Designing a minibinder against a cyanobacterial acyl carrier protein

This site on an acyl carrier protein from Cyanophyceae poses a mixed chemical problem. Its mostly helical surface puts leucine, isoleucine and tryptophan beside small polar residues and several carboxylates, so a binder has to cover greasy patches without stranding charges. Every structure and outcome described here is computed, not measured.

Target: MSEQAKINETVQDIVLDCIQEVTTQGWGRIQIEQGAAANILAGGGYIDSLGLTSLLIAIEQDIEAELGFTMNLTSTITEITPSSTNPLATVGSLTDYIVDCIHNATVCGGV

Starting binder, 92 residues: MLRKLSRKERRRVEFRLYRRVTEPLKSAMAEAGLYFDDAEGFSMFVSVYKAIIREYRRRLLRKYDDPEEAIAEVDNLDIEEDIERWLRLLRQ

Structure prediction before any mutation:
């Protein structure tokens, strides 16, 4: 398994684990059976602003603890654009966003 | 020198802390008239939540090498006092 594939698997596991715990706490209702295809904001599930904020903070903390990478996911909520790519749409889109942030920080600091 | 908690042990401590903070913070903000569908309420929640979580997480993960001891401390935190302090500071 490549190093990139290990990072992707770790990030996706963190995202899924945090979603499961947020749901257990009663802060949202997101069904994770579809793995990467599971909806966060794309419909089919439910999470309010409080649940979403708690989810993103938990993910930030786990990413820092497991991978040593510091990021600010909660700022993503305020910068959602009408473009076709919403990182908060599904587990897969959020995972890809986080992995891309990690990749850009380790490869180059440009654009 | 204390050993580091494993990934699973750390996660147990962290989520107990998140649970300990979230409901009292939600309640305190509602009493102050701050609501999450309002930009001010949302911004305040994020700021206070992150401040408290960062402070306690660091202490708990450095202080204990047994997750049950860390969880016991979390369960006994006087988190309401910290919430009031941060809300007062950030509403200035």
């Amino acid at each position: 398994m490549s190093e990139q594939a290990k990072i992707n698997e770790t990030v996706q596991d963190i995202v899924l684990d945090c979603i499961q715990e947020v749901t257990t706490q009663g802060w949202g209702r997101i069904q994770i059976e579809q793995g990467a295809a599971a909806n966060i904001l794309a419909g089919g599930g439910y999470i309010d602003s409080l649940g979403l904020t708690s989810l993103l903070i938990a993910i930030e903390q786990d990413i820092e603890a497991e991978l040593g990478f510091t990021m600010n996911l909660t700022s993503t909520i305020t910068e959602i654009t009408p473009s076709s790519t919403n990182p908060l749409a599904t587990v897969g889109s959020l995972t890809d966003y986080i992995v891309d942030c990690i990749h850009n920080a380790t490869v180059c600091g440009g654009v | 020198m204390l050993r580091k908690l494993s990934r699973k042990e750390r996660r147990r401590v962290e989520f107990r802390l998140y649970r300990r903070v979230t409901e009292p913070l939600k309640s305190a903000m509602a009493e102050a008239g701050l609501y999450f569908d309002d930009a001010e309420g949302f911004s305040m929640f994020v700021s206070v939540y992150k401040a408290i979580i960062r402070e306690y997480r660091r202490r708990l993960l450095r202080k204990y090498d047994d997750p049950e001891e860390a969880i016991a401390e979390v369960d006994n935190l006087d988190i309401e006092e910290d919430i009031e302090r941060w809300l007062r500071l950030l509403r200035q």

The binder meets the site with two helices and the loop between them. Each variant is built on the best design so far, called the reference, and compared with it. Changes are always in the binder, and target residues are marked as such.

1. K50→F + I53→H, both in helix 2. K50 lies against target I57 and T74, forms a salt bridge with target E60 and hydrogen-bonds to target N72 and T74. I53 has no regular partner. The predicted loss is large, and the model cannot place the binder reliably. Phenylalanine can make none of lysine's polar bonds, a plausible cause, although H53 may contribute.

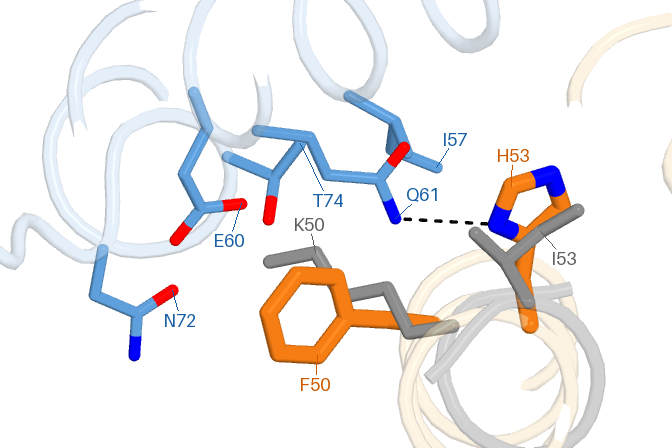
K50→F + I53→H near target I57, E60, N72 and T74, with old side chains gray, new ones orange and target residues blue. Here and below, any dashes link polar atoms that lie close in one sampled model; only those that persist from model to model count as bonds in the text.

2. R7→K + E14→Q + Y18→F, all in helix 1. R7 pairs with target E66, E14 sits near the like-charged target D62, and Y18 rests on target W27 and A58. The modelled interaction is about as strong as before. K7 keeps the salt bridge, and F18 meets target W27, S54 and I57. Q14 removes a likely repulsion, with no visible net benefit.

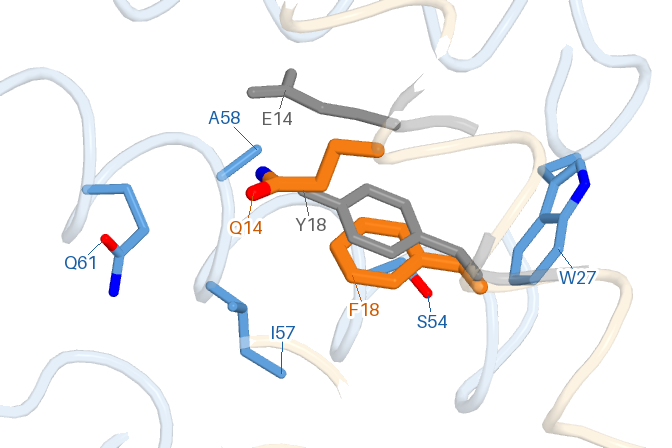
Y18→F + E14→Q near target W27, I57 and Q61, with the old binder overlaid on the new pose.

3. Y18→H + F36→I. Y18 touches target W27 and A58, while F36, in the loop, covers target S49 and L50. Predicted binding holds steady. H18 keeps both neighbours and adds target I57, and I36 retains only target L50. Both positions seem to accept some reshaping.

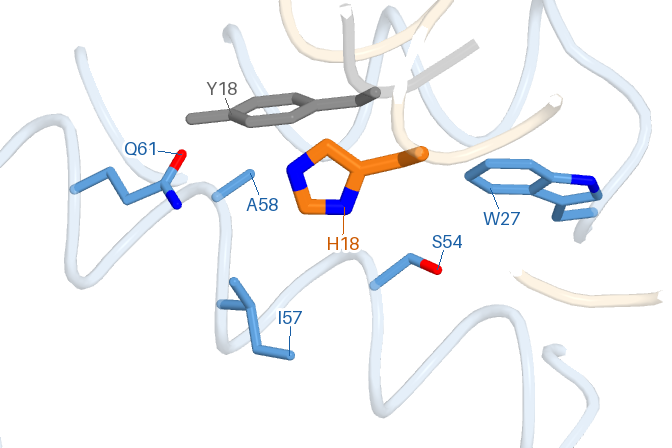
Y18→H beside target W27, I57 and A58.

4. R7→H + F15→L. R7 bridges to target E66, and F15, in helix 1, lies over target E21 and A58. The binder is far less likely to bind, by the model, and no dependable arrangement emerges. Histidine is mostly uncharged and leucine lacks a broad, flat face, but their effects cannot be separated.

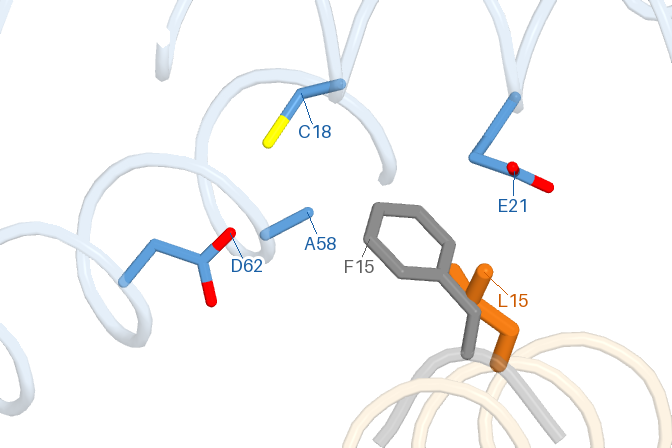
F15→L near target C18, E21, A58 and D62.

5. R10→K + Y49→K. R10, in helix 1, pairs with target D62 and E66, and Y49, in helix 2, leans on target I57. There is no clear predicted gain or loss. K10 loses both salt bridges, while K49 keeps target I57 and hydrogen-bonds to target T53 and S54. Either the R10 bridges matter little or the new bonds compensate.

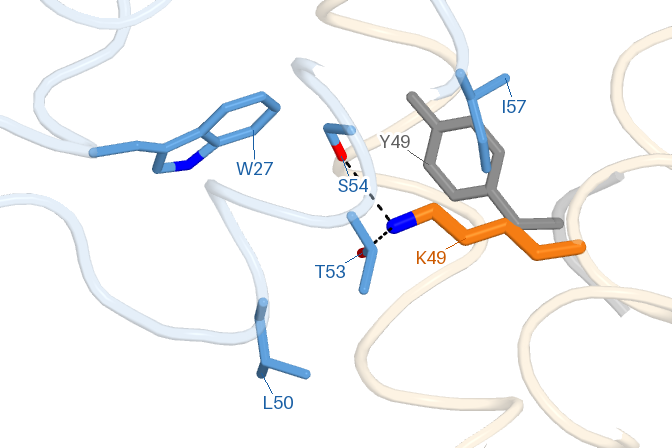
Y49→K beside target T53, S54 and I57.

6. E14→P + F15→D + V46→R. E14 is near target D62, F15 covers target E21 and A58, and V46, in helix 2, touches target T74. The modelled interface deteriorates. D15 puts a negative charge against target E21, P14 has no lasting contact, and R46 only grazes target T53 and T74. Binder R11 also loses its bridge to target D17. Charge repulsion and a proline-strained helix are both reasonable suspects.

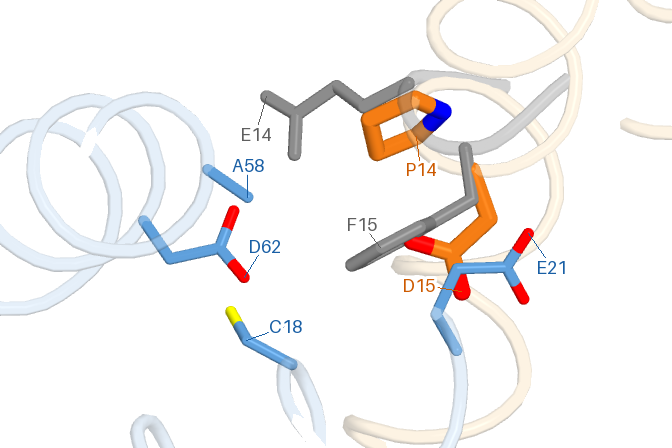
F15→D + E14→P near target E21, A58 and D62.

7. R7→K + Y49→F + R57→Y. The old residues meet target E66, I57 and Q61 respectively, with R57 hydrogen-bonding from helix 2. Expected affinity is essentially unchanged. K7 pairs with target D17 instead, F49 stays on target I57, and Y57 just brushes target Q61. The hydrogen bond from R57 looks dispensable.

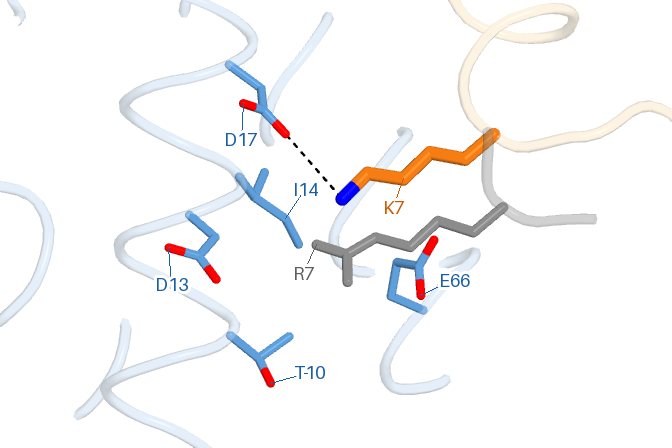
R7→K near target D17 and E66.

8. R7→F + R10→H + R19→P. R7 and R10 bridge to target E66, R10 also to target D62, and R19, in helix 1, touches target Q25. The prediction stays level. F7 settles on target A65 and E66, H10 disengages, and P19 meets target W27. Binder K50 loses its hydrogen bonds, while binder R11 adds contact with target C18 and E21. New packing may offset the missing polar bonds.

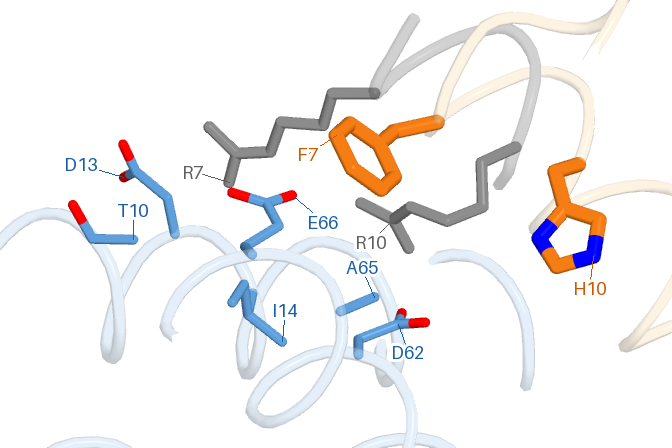
R7→F + R10→H near target D62, A65 and E66.

9. Y18→M + Y56→F. Y18 rests on target W27 and A58, whereas Y56, in helix 2, makes no consistent target contact. The modelled interface improves, and this becomes the reference. M18 lies against target W27, S54 and I57, and binder Y49 now reaches target L50. Flexible methionine may fit better than a ring, but F18 had the same neighbours without a gain. F56, still off the target, could act through the binder's fold.

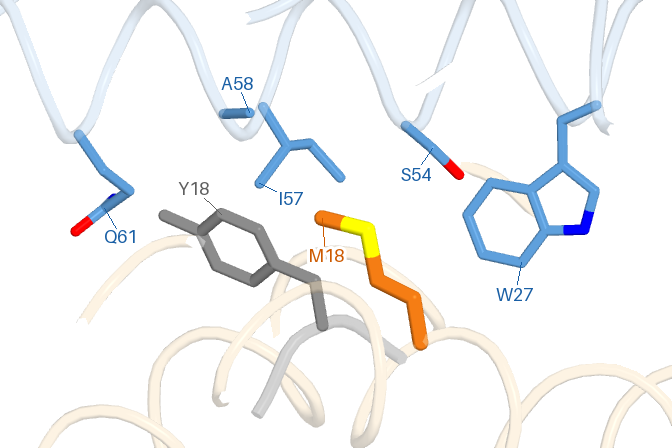
Y18→M beside target W27, S54 and I57.

10. Y49→T + K50→N. In the new reference, Y49 spans target L50, T53 and I57 and hydrogen-bonds to target S54. K50 bonds to target E60, N72 and T74. The modelled interaction gets much weaker. Both shorter replacements keep only target I57, and binder M18 leaves target W27. Lost reach and charge probably matter, though neither change is tested alone.

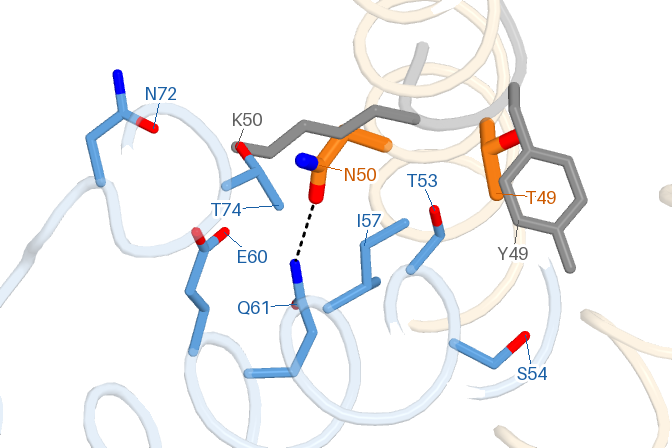
K50→N + Y49→T near target S54, I57, E60, N72 and T74.

11. E14→S + S43→R. E14 now lies against target Q61, and S43, in helix 2, has no regular partner. The pair is expected to enhance affinity and is carried forward. S14 hydrogen-bonds to target Q61, R43 reaches target T78, and binder F15 adds target S54. Both changes make the binder more positive, which should suit an acidic target. Charge may not be the whole story, since the variant containing Q14 gained nothing.

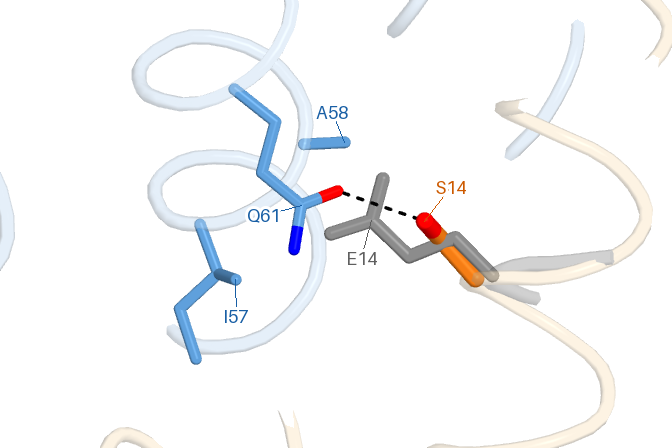
E14→S near target I57, A58 and Q61.

12. R7→P + R19→H + R57→N. R7 now bridges to target D17, R19 bonds to the backbone of target Q25 and touches target W27, and R57 bonds to target Q61. The model sees little difference. H19 keeps both partners, while P7 and N57 make only glancing contact. Binder R10 regains its bridge to target D62, perhaps compensating.

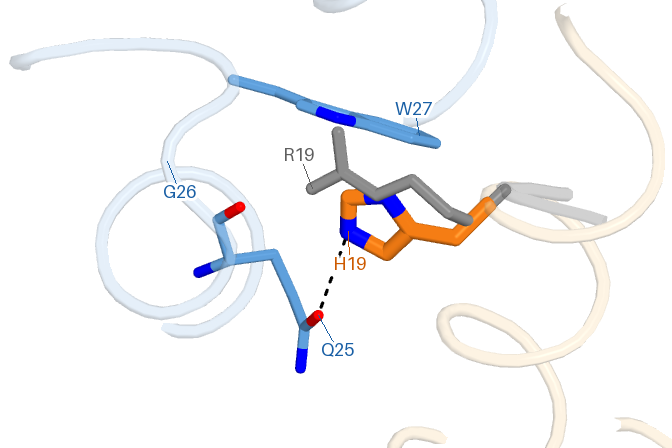
R19→H beside target Q25, G26 and W27.

13. T22→A + E55→K + D78→N. T22, in helix 1, touches target L50. E55, in helix 2, and D78, in a loop, have no stable target contacts. The result is a predicted gain, making this the reference. A22 still touches target L50 and the other two remain unengaged, so contacts do not explain it. Alanine's preference for helices or the more positive net charge might.

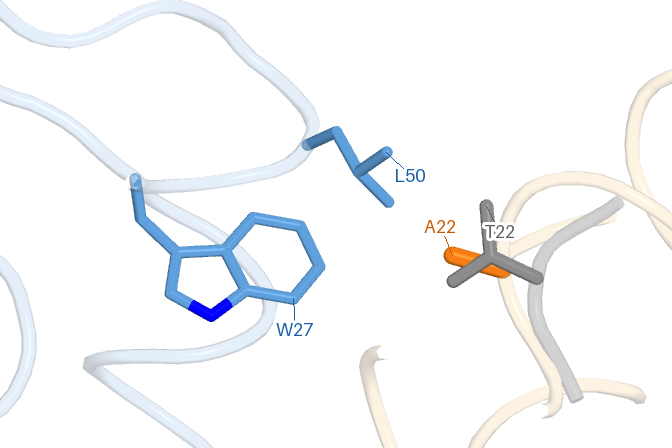
T22→A near target W27 and L50.

14. R7→Y + Y49→T. R7 bridges to target D17 and touches target D62 and E66, while Y49 spans target L50, T53, S54 and I57. The modelled interface deteriorates sharply. Y7 keeps the packing without the bridge, and T49 scarcely reaches target I57. Binder R10 and R11 also lose contacts. T49 has now appeared in two large losses, though never by itself.

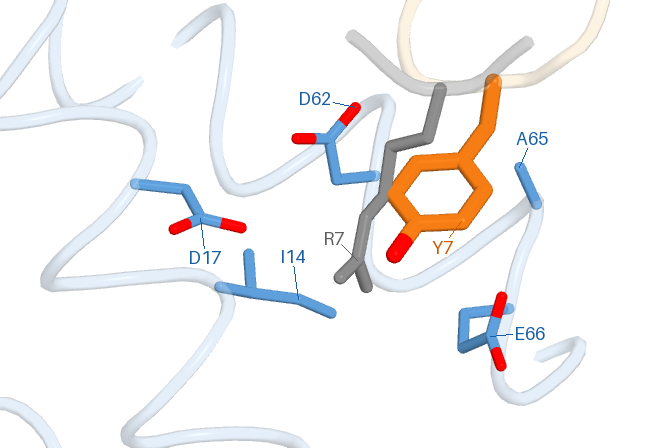
R7→Y near target D17, D62 and E66.

15. F15→A + I53→V. F15 now covers target E21, V22, Q25, W27, S54 and A58, while I53 merely skims target Q61. The pair is expected to reduce affinity. A15 retains only target E21 and Q25, and V53 behaves much like I53. The missing ring is the likelier cause, consistent with the losses involving L15 and D15.

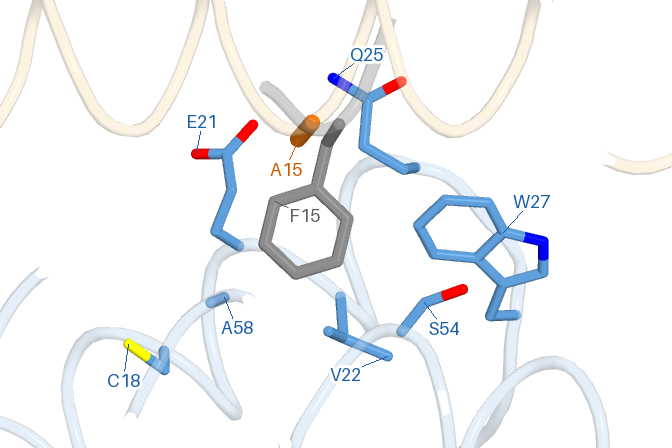
F15→A near target E21, V22, Q25, W27, S54 and A58.

16. Y49→A + R57→H. Y49 covers target L50, T53 and I57 and bonds to target S54, and R57 bonds to target Q61. Predicted binding is roughly the same. A49 loses touch with the target and H57 stays against target Q61. Binder M18 shifts onto target L50 and T53, possibly filling the gap. Lost tyrosine contacts alone therefore seem unable to explain the T49 results. Threonine's branched shape, less suited to helices, may matter.

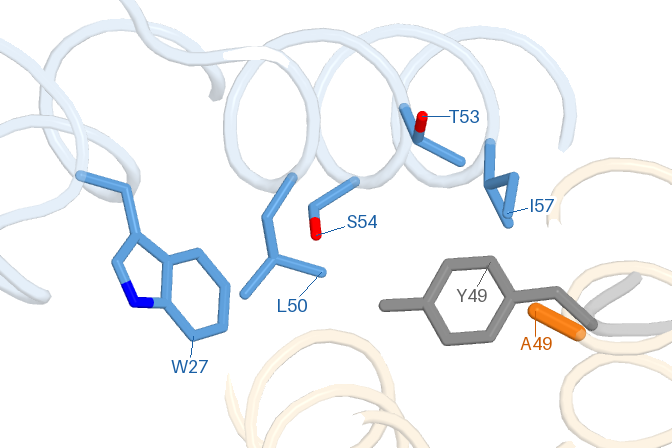
Y49→A near target L50, T53, S54 and I57.

17. R7→W + R19→H + R57→E. The arginines bond to target D17, Q25 and Q61 respectively. A large predicted loss follows, although W7 touches target I14, D62 and E66, H19 hydrogen-bonds to target Q25 and W27, and E57 bonds to target Q61. H19 was tolerated earlier, so suspicion falls on tryptophan's bulk or on adding a carboxylate to face an acidic surface.

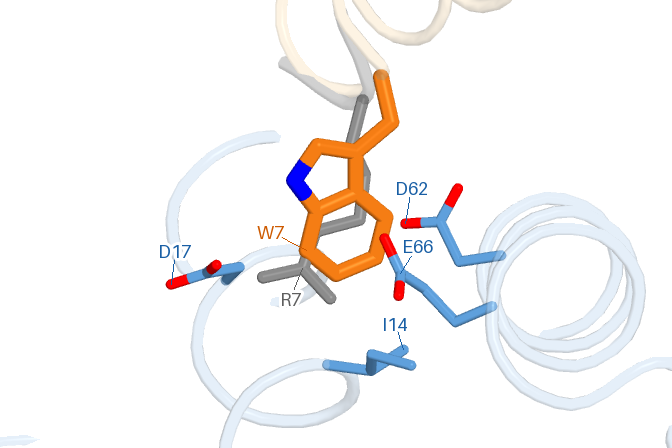
R7→W near target I14, D17, D62 and E66.

18. R16→N + F42→M + Y49→H. R16, in helix 1, grazes target Q25. F42, in helix 2, covers target S49, I77 and T78, and Y49 spans target L50, T53, S54 and I57. The modelled interaction gets far weaker. N16 disengages, M42 keeps only target I77, H49 touches its neighbours lightly, and binder F36 leaves target L50. Thinning several neighbouring contacts at once probably costs more than the interface can absorb.

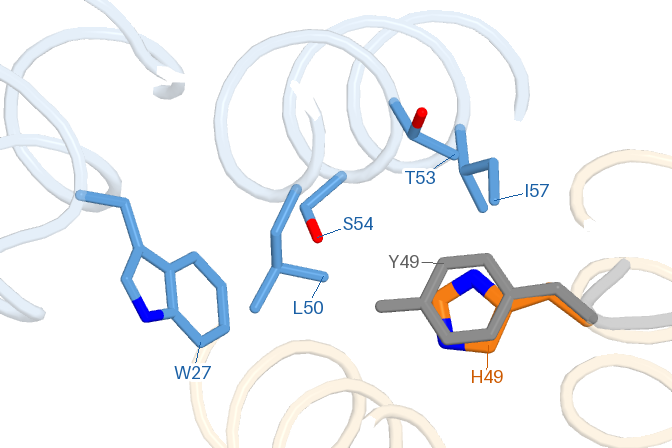
Y49→H near target L50, T53, S54 and I57.

The best design is variant 13, carrying E14→S + Y18→M + T22→A + S43→R + E55→K + Y56→F + D78→N. Its interface is confidently modelled, and it is much more likely to bind than the starting design, by the model.

Final binder: MLRKLSRKERRRVSFRLMRRVAEPLKSAMAEAGLYFDDAEGFRMFVSVYKAIIRKFRRRLLRKYDDPEEAIAEVDNLNIEEDIERWLRLLRQ

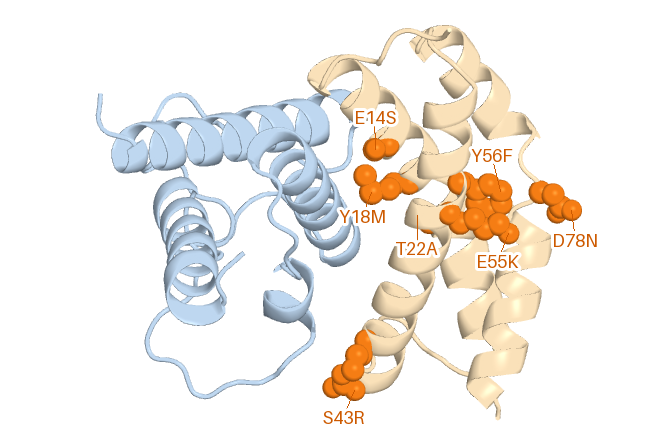
The final complex, target pale blue and binder pale orange, with side chains that differ from the start as orange spheres.

So what does this target want? The predictions favor a broad aromatic ring at binder position 15, across target V22, W27 and A58, and a long cation at binder 50, reaching target E60. Every variant that replaces either does worse, though always alongside other changes. Around these, they favor binder M18 on target I57, nonpolar cover from binder A22, F36, F42, F45 and V46 over the patch running from target L50 to T78, and a small hydrogen-bonding side chain at binder 14 for target Q61.

They also favor a more positive binder, with R11, which is never varied, bridging target D17 and D62. Binder positions 7, 10, 19, 49 and 57 each accept some replacements. The things to avoid, on this computed evidence, are new carboxylates facing the acidic surface, tyrosine or tryptophan at binder 7, threonine at binder 49, and trimming several neighbouring contact residues together.